# Side-chain replacements in a nanobody against a bacterial DUF2780 protein

The target is a bacterial DUF2780 domain-containing protein.

Target sequence: MSSFDIKEKTLDLIELLIKKLGINHQQAMGGAGLILQVAKDKLDGSDFSELAKHISGLDDILAAAPKSGGLMGSLGGLASGLGGGGDKIAMMTKLAGGFSKLDLGTDMIMKFFPVIETYFRKKGDDALDSVLNKITNKFG

Starting nanobody, numbered sequentially along the chain: EVQLVESGGGLVQAGESLRLSCAASGSTDSILLMGWYRQPPGKQREGVAAIFILGLTAYAESVKGRFAISKANAKNTVYLQMNSLRPEDTAVYYCKVDTVDGSYWGQGTQVTVSS

A model of the two together, with the target as the first chain:
């Protein structure tokens, strides 16, 4: 990460994650990639496009996510048959597996979410805020 | 590698309670998810309840409000409190854990609920 001072309001998503969480570039890229891939899979295309407008280098971030496969691909199977609550747990278990591949503790998932939400909320975009409200209402 | 030891099964009357325990040993730091499946007579295994390492829980609809899953992190143990038992809860109950390296199953414990 550059040592140059950049005001927090001008930081891109990856720079903000590095600054706020004290993690390295690969961890920020990979962790954001995992979370954004879940968002891409769970949101309809128009809602995800509203998020994507505000993320420079989105394709590189998505590509940095550790790949699902082998044992990671089967994570959360216990929970996936338990309805909506089980689907959330299965998703969180897969994220935790991916974070483990990045040498990030499971608790870091919960630290990534507020940083990412704050990044988008500070854009001041009504359409984006509407998408974020859908996310928090559906999963909150 | 994780080893699981289940206990607490048995024969009870409808309306009574049982508490199952599952103690994990070995490489327990890699555990992400713990839970219970059951296999009723002549049927396939079905999920019952799960608890994520950070505490989120989920239940099958058929047991919601009657069963409660919990864990004791210091003991690497998951519990299933089963209240208001019904004959259809009769099954072999299996503890399962998901880790970063794989899934592990207990040997199963029989729960029989007579009317």
């Amino acid at each position: 990460m550059s040592s140059f001072d950049i005001k927090e309001k001008t930081l891109d998503l990856i720079e903000l994650l590095i600054k706020k969480l004290g993690i390295n570039h690969q961890q920020a890229m990979g962790g954001a990639g995992l979370i954004l891939q879940v968002a891409k899979d769970k949101l309809d295309g128009s809602d995800f496009s509203e998020l994507a407008k505000h993320i420079s280098g989105l394709d590189d971030i998505l590509a940095a996510a550790p790949k699902s496969g082998g044992l990671m691909g089967s994570l959360g199977g216990l929970a996936s048959g338990l309805g909506g609550g089980g689907d959330k747990i299965a998703m969180m278990t897969k994220l935790a597996g991916g974070f483990s591949k990045l040498d990030l503790g499971t608790d870091m998932i919960m630290k990534f979410f507020p940083v990412i939400e704050t990044y988008f909320r500070k854009k001041g975009d009504d359409a984006l805020d509407s998408v974020l409200n859908k996310i928090t209402n559906k999963f909150g | 590698e994780v080893q699981l030891v289940e206990s607490g099964g048995g024969l009870v009357q409808a309306g009574e309670s049982l508490r199952l325990s599952c103690a994990a040993s070995g490489s327990t730091d890699s555990i992400l998810l713990m839970g219970w499946y059951r296999q009723p007579p002549g049927k396939q295994r079905e999920g019952v309840a799960a608890i994520f390492i950070l505490g989120l829980t989920a239940y099958a609809e058929s047991v919601k409000g009657r069963f409660a899953i919990s864990k004791a992190n210091a003991k690497n143990t998951v519990y299933l409190q089963m209240n208001s038992l019904r004959p259809e809860d009769t099954a072999v109950y299996y503890c399962k854990v998901d880790t970063v390296d794989g899934s592990y199953w207990g040997q199963g414990t029989q729960v029989t609920v007579s009317s």

Every structure and outcome here is computed, and none comes from a binding measurement.

## Trial 1: What does D98→H do in CDR3?

Prediction: Computed binding goes up. The binder's D98 hydrogen-bonds to the backbone of target G76. Histidine bonds to target S74 instead and rests against S74 and L75, so its ring may help by combining a polar contact with packing. H98 enters the working design.

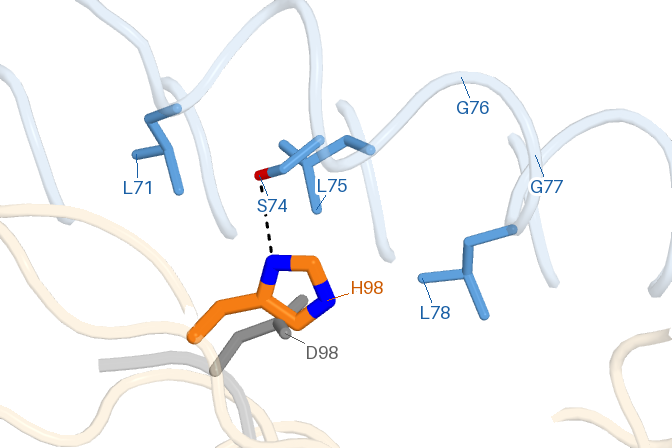
D98→H near target S74, L75 and G76, with the old side chain gray, the new one orange and target residues blue. In every panel, a dashed line is a polar contact in that particular model; some don't hold up in repeat predictions, and the text doesn't count them.

## Trial 2: How do A50→P, T99→I and S103→H fare together?

Prediction: Affinity is essentially unchanged in the model. In CDR2, proline extends alanine's contact with target L78 to L82 and I89. In CDR3, H103 meets target S74, while I99, like threonine, only grazes L71. Binder A58 loses target L82, possibly offsetting the gains. None is kept.

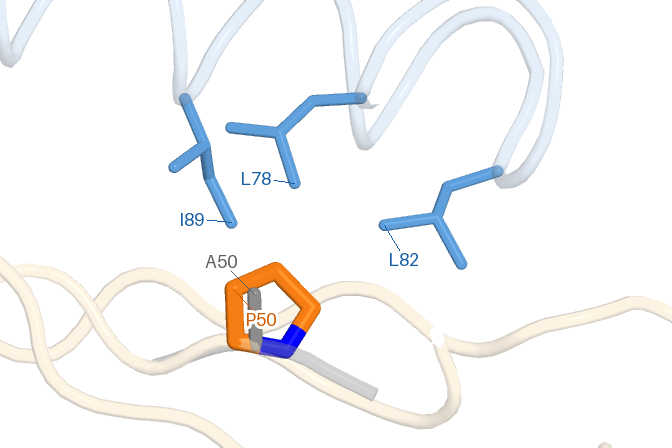
A50→P with target L78, L82 and I89.

## Trial 3: What happens with H98→N?

Prediction: Computed binding holds steady. Asparagine preserves the hydrogen bond to target S74 and the packing against L75, suggesting that a ring is optional if both survive. H98 stays.

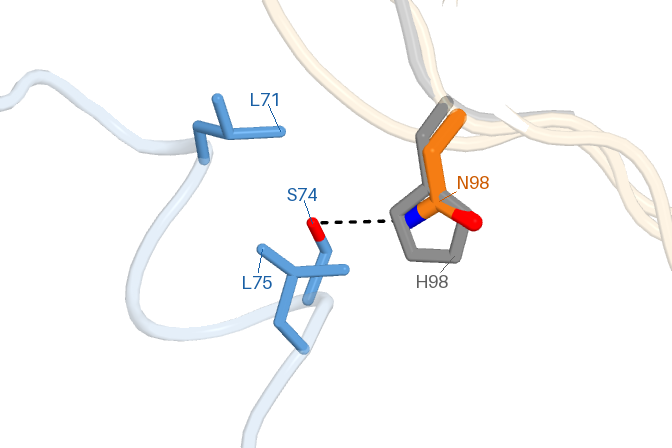
H98→N beside target S74 and L75.

## Trial 4: What does A58→I do in CDR2?

Prediction: Predicted affinity decreases sharply. Alanine lies against target L82, G85 and I89, whereas isoleucine yields no reliable model of the complex. Its branched side chain may fit poorly so near the target's glycine-rich loop. A58 remains.

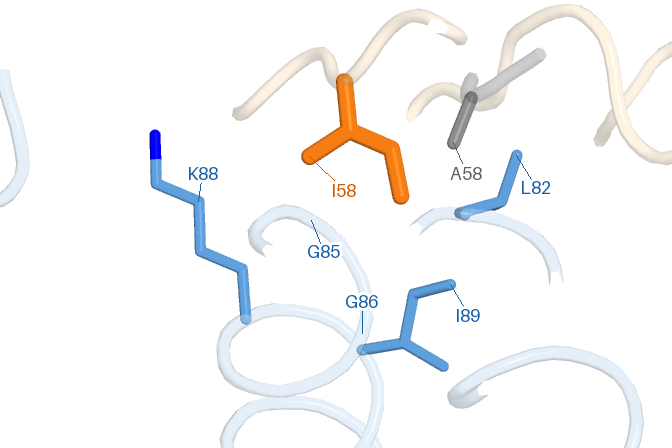
A58→I near target L82, G85 and I89.

## Trial 5: Does S103→F change anything?

Prediction: There is no real shift in computed binding. Serine only brushes target S74, while phenylalanine packs against it. Covering this small polar residue seems to offer little, and S103 stays.

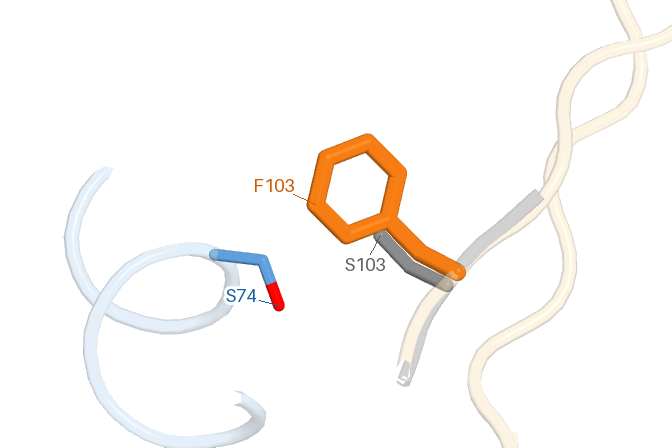
S103→F next to target S74.

## Trial 6: How does A58→L fare?

Prediction: Computed binding goes down steeply. Alanine's fit against target L82, G85 and I89 gives way to an uncertain binding arrangement. As with isoleucine, a branched aliphatic shape may be the difficulty. The replacement is dropped.

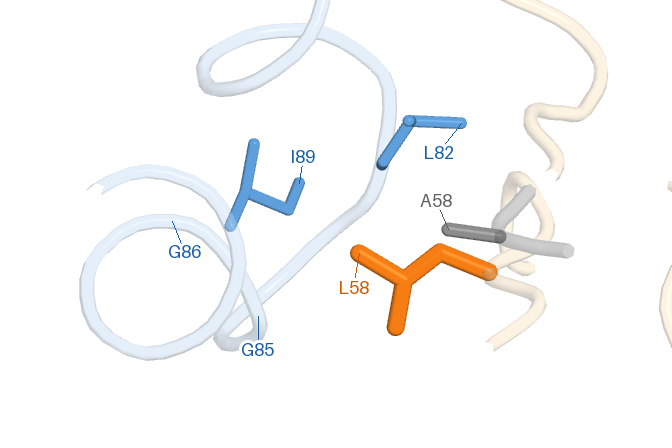
A58→L with target L82, G85, G86 and I89.

## Trial 7: What comes of F52→W, L54→T and H98→V?

Prediction: The combination brings a large decrease in predicted affinity. Beforehand, binder F52 covers target M92, T93 and A96, binder L54 touches target T106, and binder H98 bonds to target S74. Afterward, the nanobody cannot be placed with confidence. Valine's side chain cannot hydrogen-bond, but no single replacement can be blamed. All are discarded.

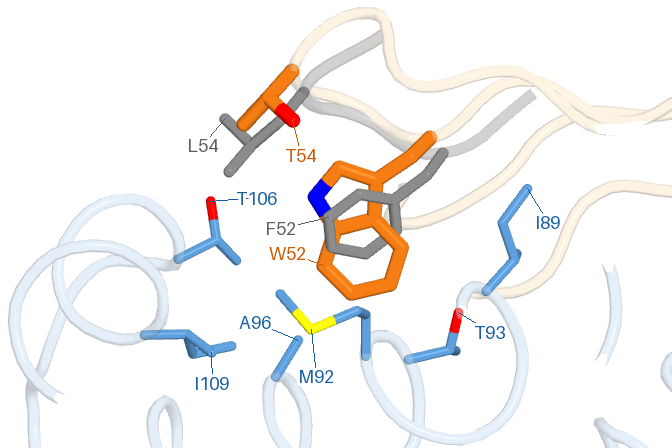
F52→W and L54→T near target M92, T93, A96 and T106.

## Trial 8: What is the effect of L54→N?

Prediction: Predicted affinity decreases. This CDR2 leucine leans on target T106, while asparagine finds no lasting partner. A nonpolar side chain probably suits the threonine's methyl group and nearby hydrophobic residues better. L54 is retained.

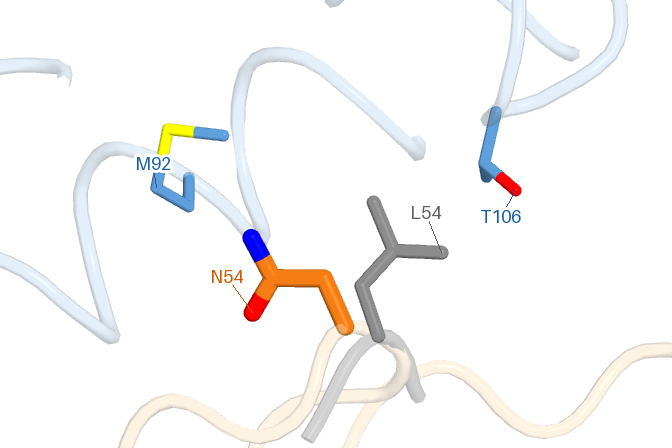
L54→N near target M92 and T106.

## Trial 9: What does L33→I do in CDR1?

Prediction: Computed binding goes down. Leucine contacts target L78 and I89. Isoleucine keeps I89 but trades L78 for T93, and binder H98 loses its hydrogen bond to target S74. Since both side chains are hydrophobic, shape probably matters here. L33 stays.

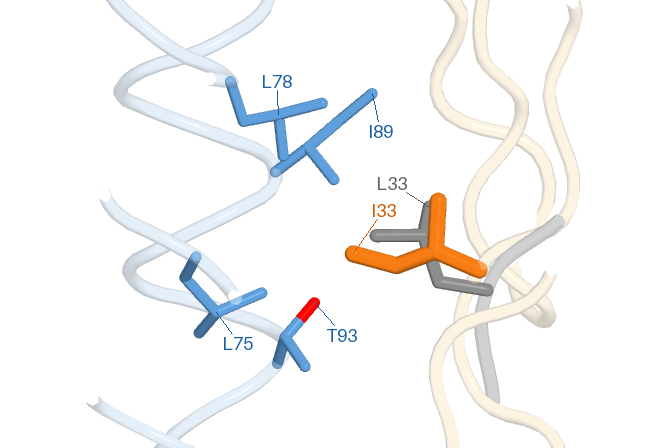
L33→I among target L78, I89 and T93.

## Trial 10: How does H98→S compare?

Prediction: A large drop in computed binding follows. Serine loses the hydrogen bond to target S74 and scarcely reaches either S74 or L75. It is probably too short to do what histidine and asparagine do, so H98 remains.

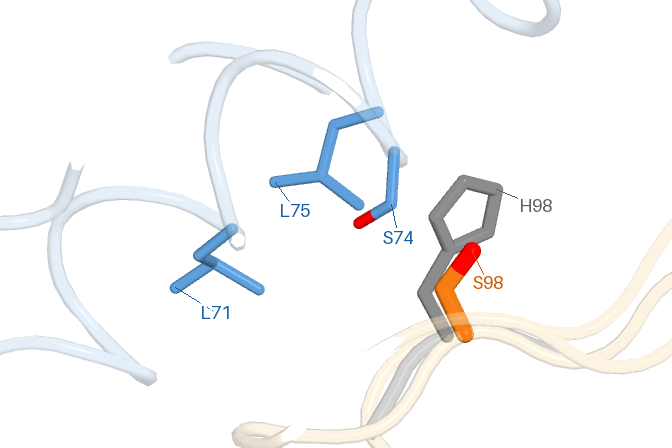
H98→S with target L71, S74 and L75.

## Trial 11: What happens with L33→D?

Prediction: Predicted affinity decreases greatly, and no dependable complex emerges. Aspartate puts a charge where leucine meets target L78 and I89, and burying it against those oily side chains is likely costly. The working design keeps L33.

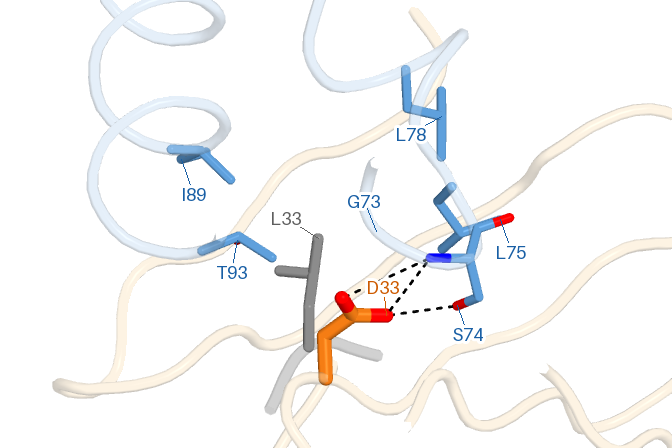
L33→D near target L75, L78 and I89.

## Trial 12: What does F52→N do in CDR2?

Prediction: Predicted affinity increases. Phenylalanine spreads over target M92, T93 and A96, whereas asparagine hydrogen-bonds to T93 and contacts I89. Binder L32, L33 and L54 also pick up target G97, T93 and M92, respectively. The smaller amide may let its neighbors settle closer while satisfying the threonine. N52 is carried forward.

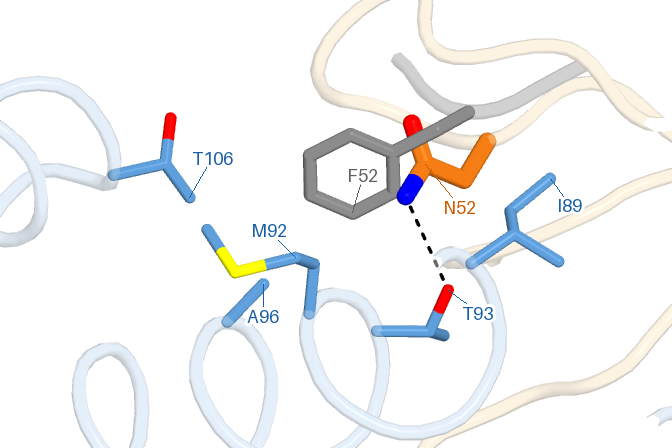
F52→N with target I89, M92, T93 and A96.

## Trial 13: How do L33→V, N52→D and V100→T fare together?

Prediction: Computed binding goes down markedly. The shorter V33 loses target L78, and D52 keeps target I89 but lacks the hydrogen bond to T93. In CDR3, T100 remains as peripheral as valine. Binder L54 also loses target M92 and T106. Any of these losses could contribute, and the set is dropped.

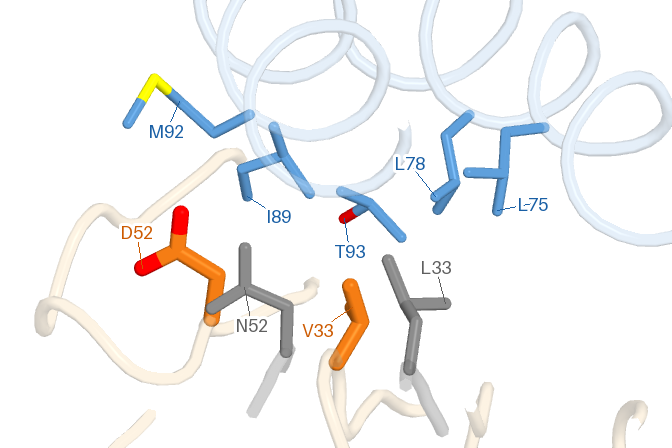
L33→V and N52→D near target L78, I89 and T93.

## Trial 14: What does D29→S do in CDR1?

Prediction: Computed binding stays level. Neither aspartate nor serine makes steady contact with the target, which may explain why removing the charge matters so little. D29 stays in the working design.

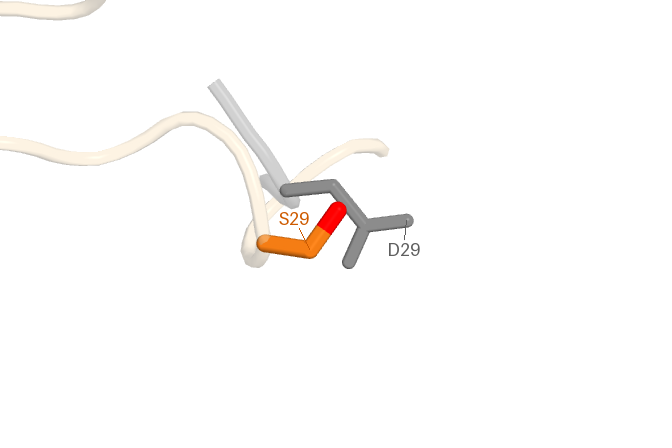
D29→S, with no target residue close enough to be drawn.

## Trial 15: What comes of D29→S, T57→I and A58→Y?

Prediction: Computed binding goes up. S29 remains away from the target, and I57 in CDR2 only skims target I89, as threonine does. Tyrosine keeps alanine's contacts with target L82, G85 and I89, adds G86, and hydrogen-bonds to the backbone of L82 and G84. The binder's framework Y37 gains target G81 and L82.

A flat ring with a polar tip may suit this exposed backbone in a way that leucine and isoleucine do not. Still, Y58 is never tested alone, and the design now also carries N52. All three replacements are kept.

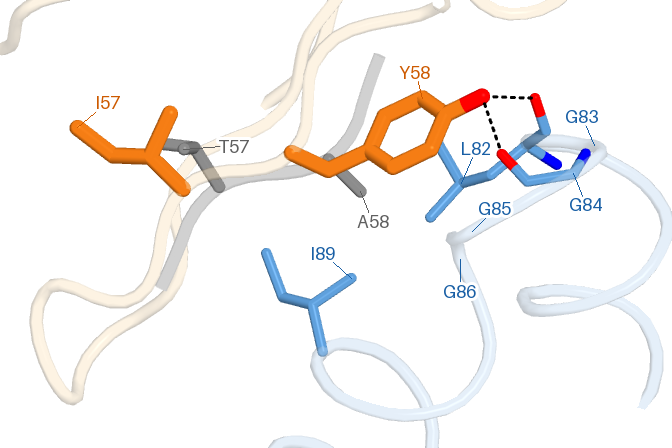
A58→Y and T57→I beside target L82, G84, G85, G86 and I89.

## Trial 16: What do I53→L, Y58→H and S103→R do together?

Prediction: There is a steep decrease in predicted affinity. In CDR2, L53 adds target A96 to its T106 contact, and H58 matches tyrosine's partners. R103 gains a hydrogen bond to target S74. Elsewhere, binder L33 loses target T93, and binder Y37 swaps target G81 and L82 for L78. These contacts do not readily explain so large a fall. None of the replacements is kept.

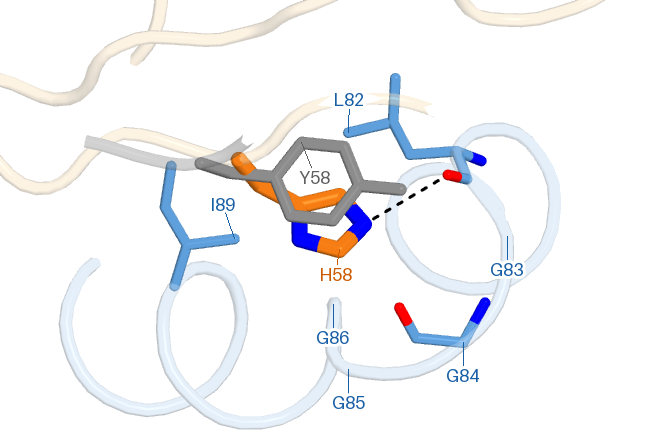
Y58→H with target L82, G84, G85, G86 and I89.

## The resulting design

The best design comes from trial 15 and carries D29→S, F52→N, T57→I, A58→Y and D98→H. Its predicted affinity is far above that of the starting nanobody, and its interface is modelled with confidence.

Final sequence: EVQLVESGGGLVQAGESLRLSCAASGSTSSILLMGWYRQPPGKQREGVAAINILGLIYYAESVKGRFAISKANAKNTVYLQMNSLRPEDTAVYYCKVHTVDGSYWGQGTQVTVSS

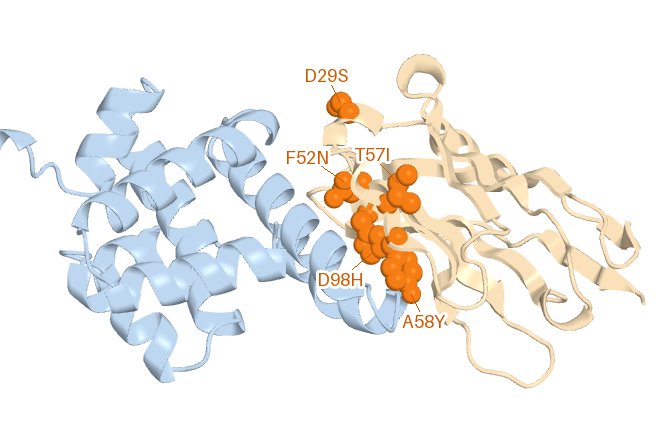
The whole final complex, with the target pale blue, the binder pale orange and side chains that differ from the start as orange spheres.

## What this target wants from a binder

The predictions favor nonpolar packing supported by well-placed neutral hydrogen-bonding groups. Leucine suits binder position 33, against target L78, I89 and T93. It also suits position 54, which in the final model meets target M92, A96, T106 and I109.

At binder position 52, the models prefer asparagine, bonded to target T93, over phenylalanine. Position 98 favors histidine or asparagine, able to reach both target S74 and L75. The final model adds CDR3 backbone hydrogen bonds to target L71 and S74, and a salt bridge from binder D101 to target K101. Tyrosine at binder position 58 appears to complement the target's glycine-rich loop, though the evidence comes from a combined trial.

The predictions argue against aspartate or isoleucine at binder position 33, asparagine at 54, leucine or isoleucine at 58, and a short serine at 98. Extra bulk at binder position 103 brings no computed benefit, even when it touches the target.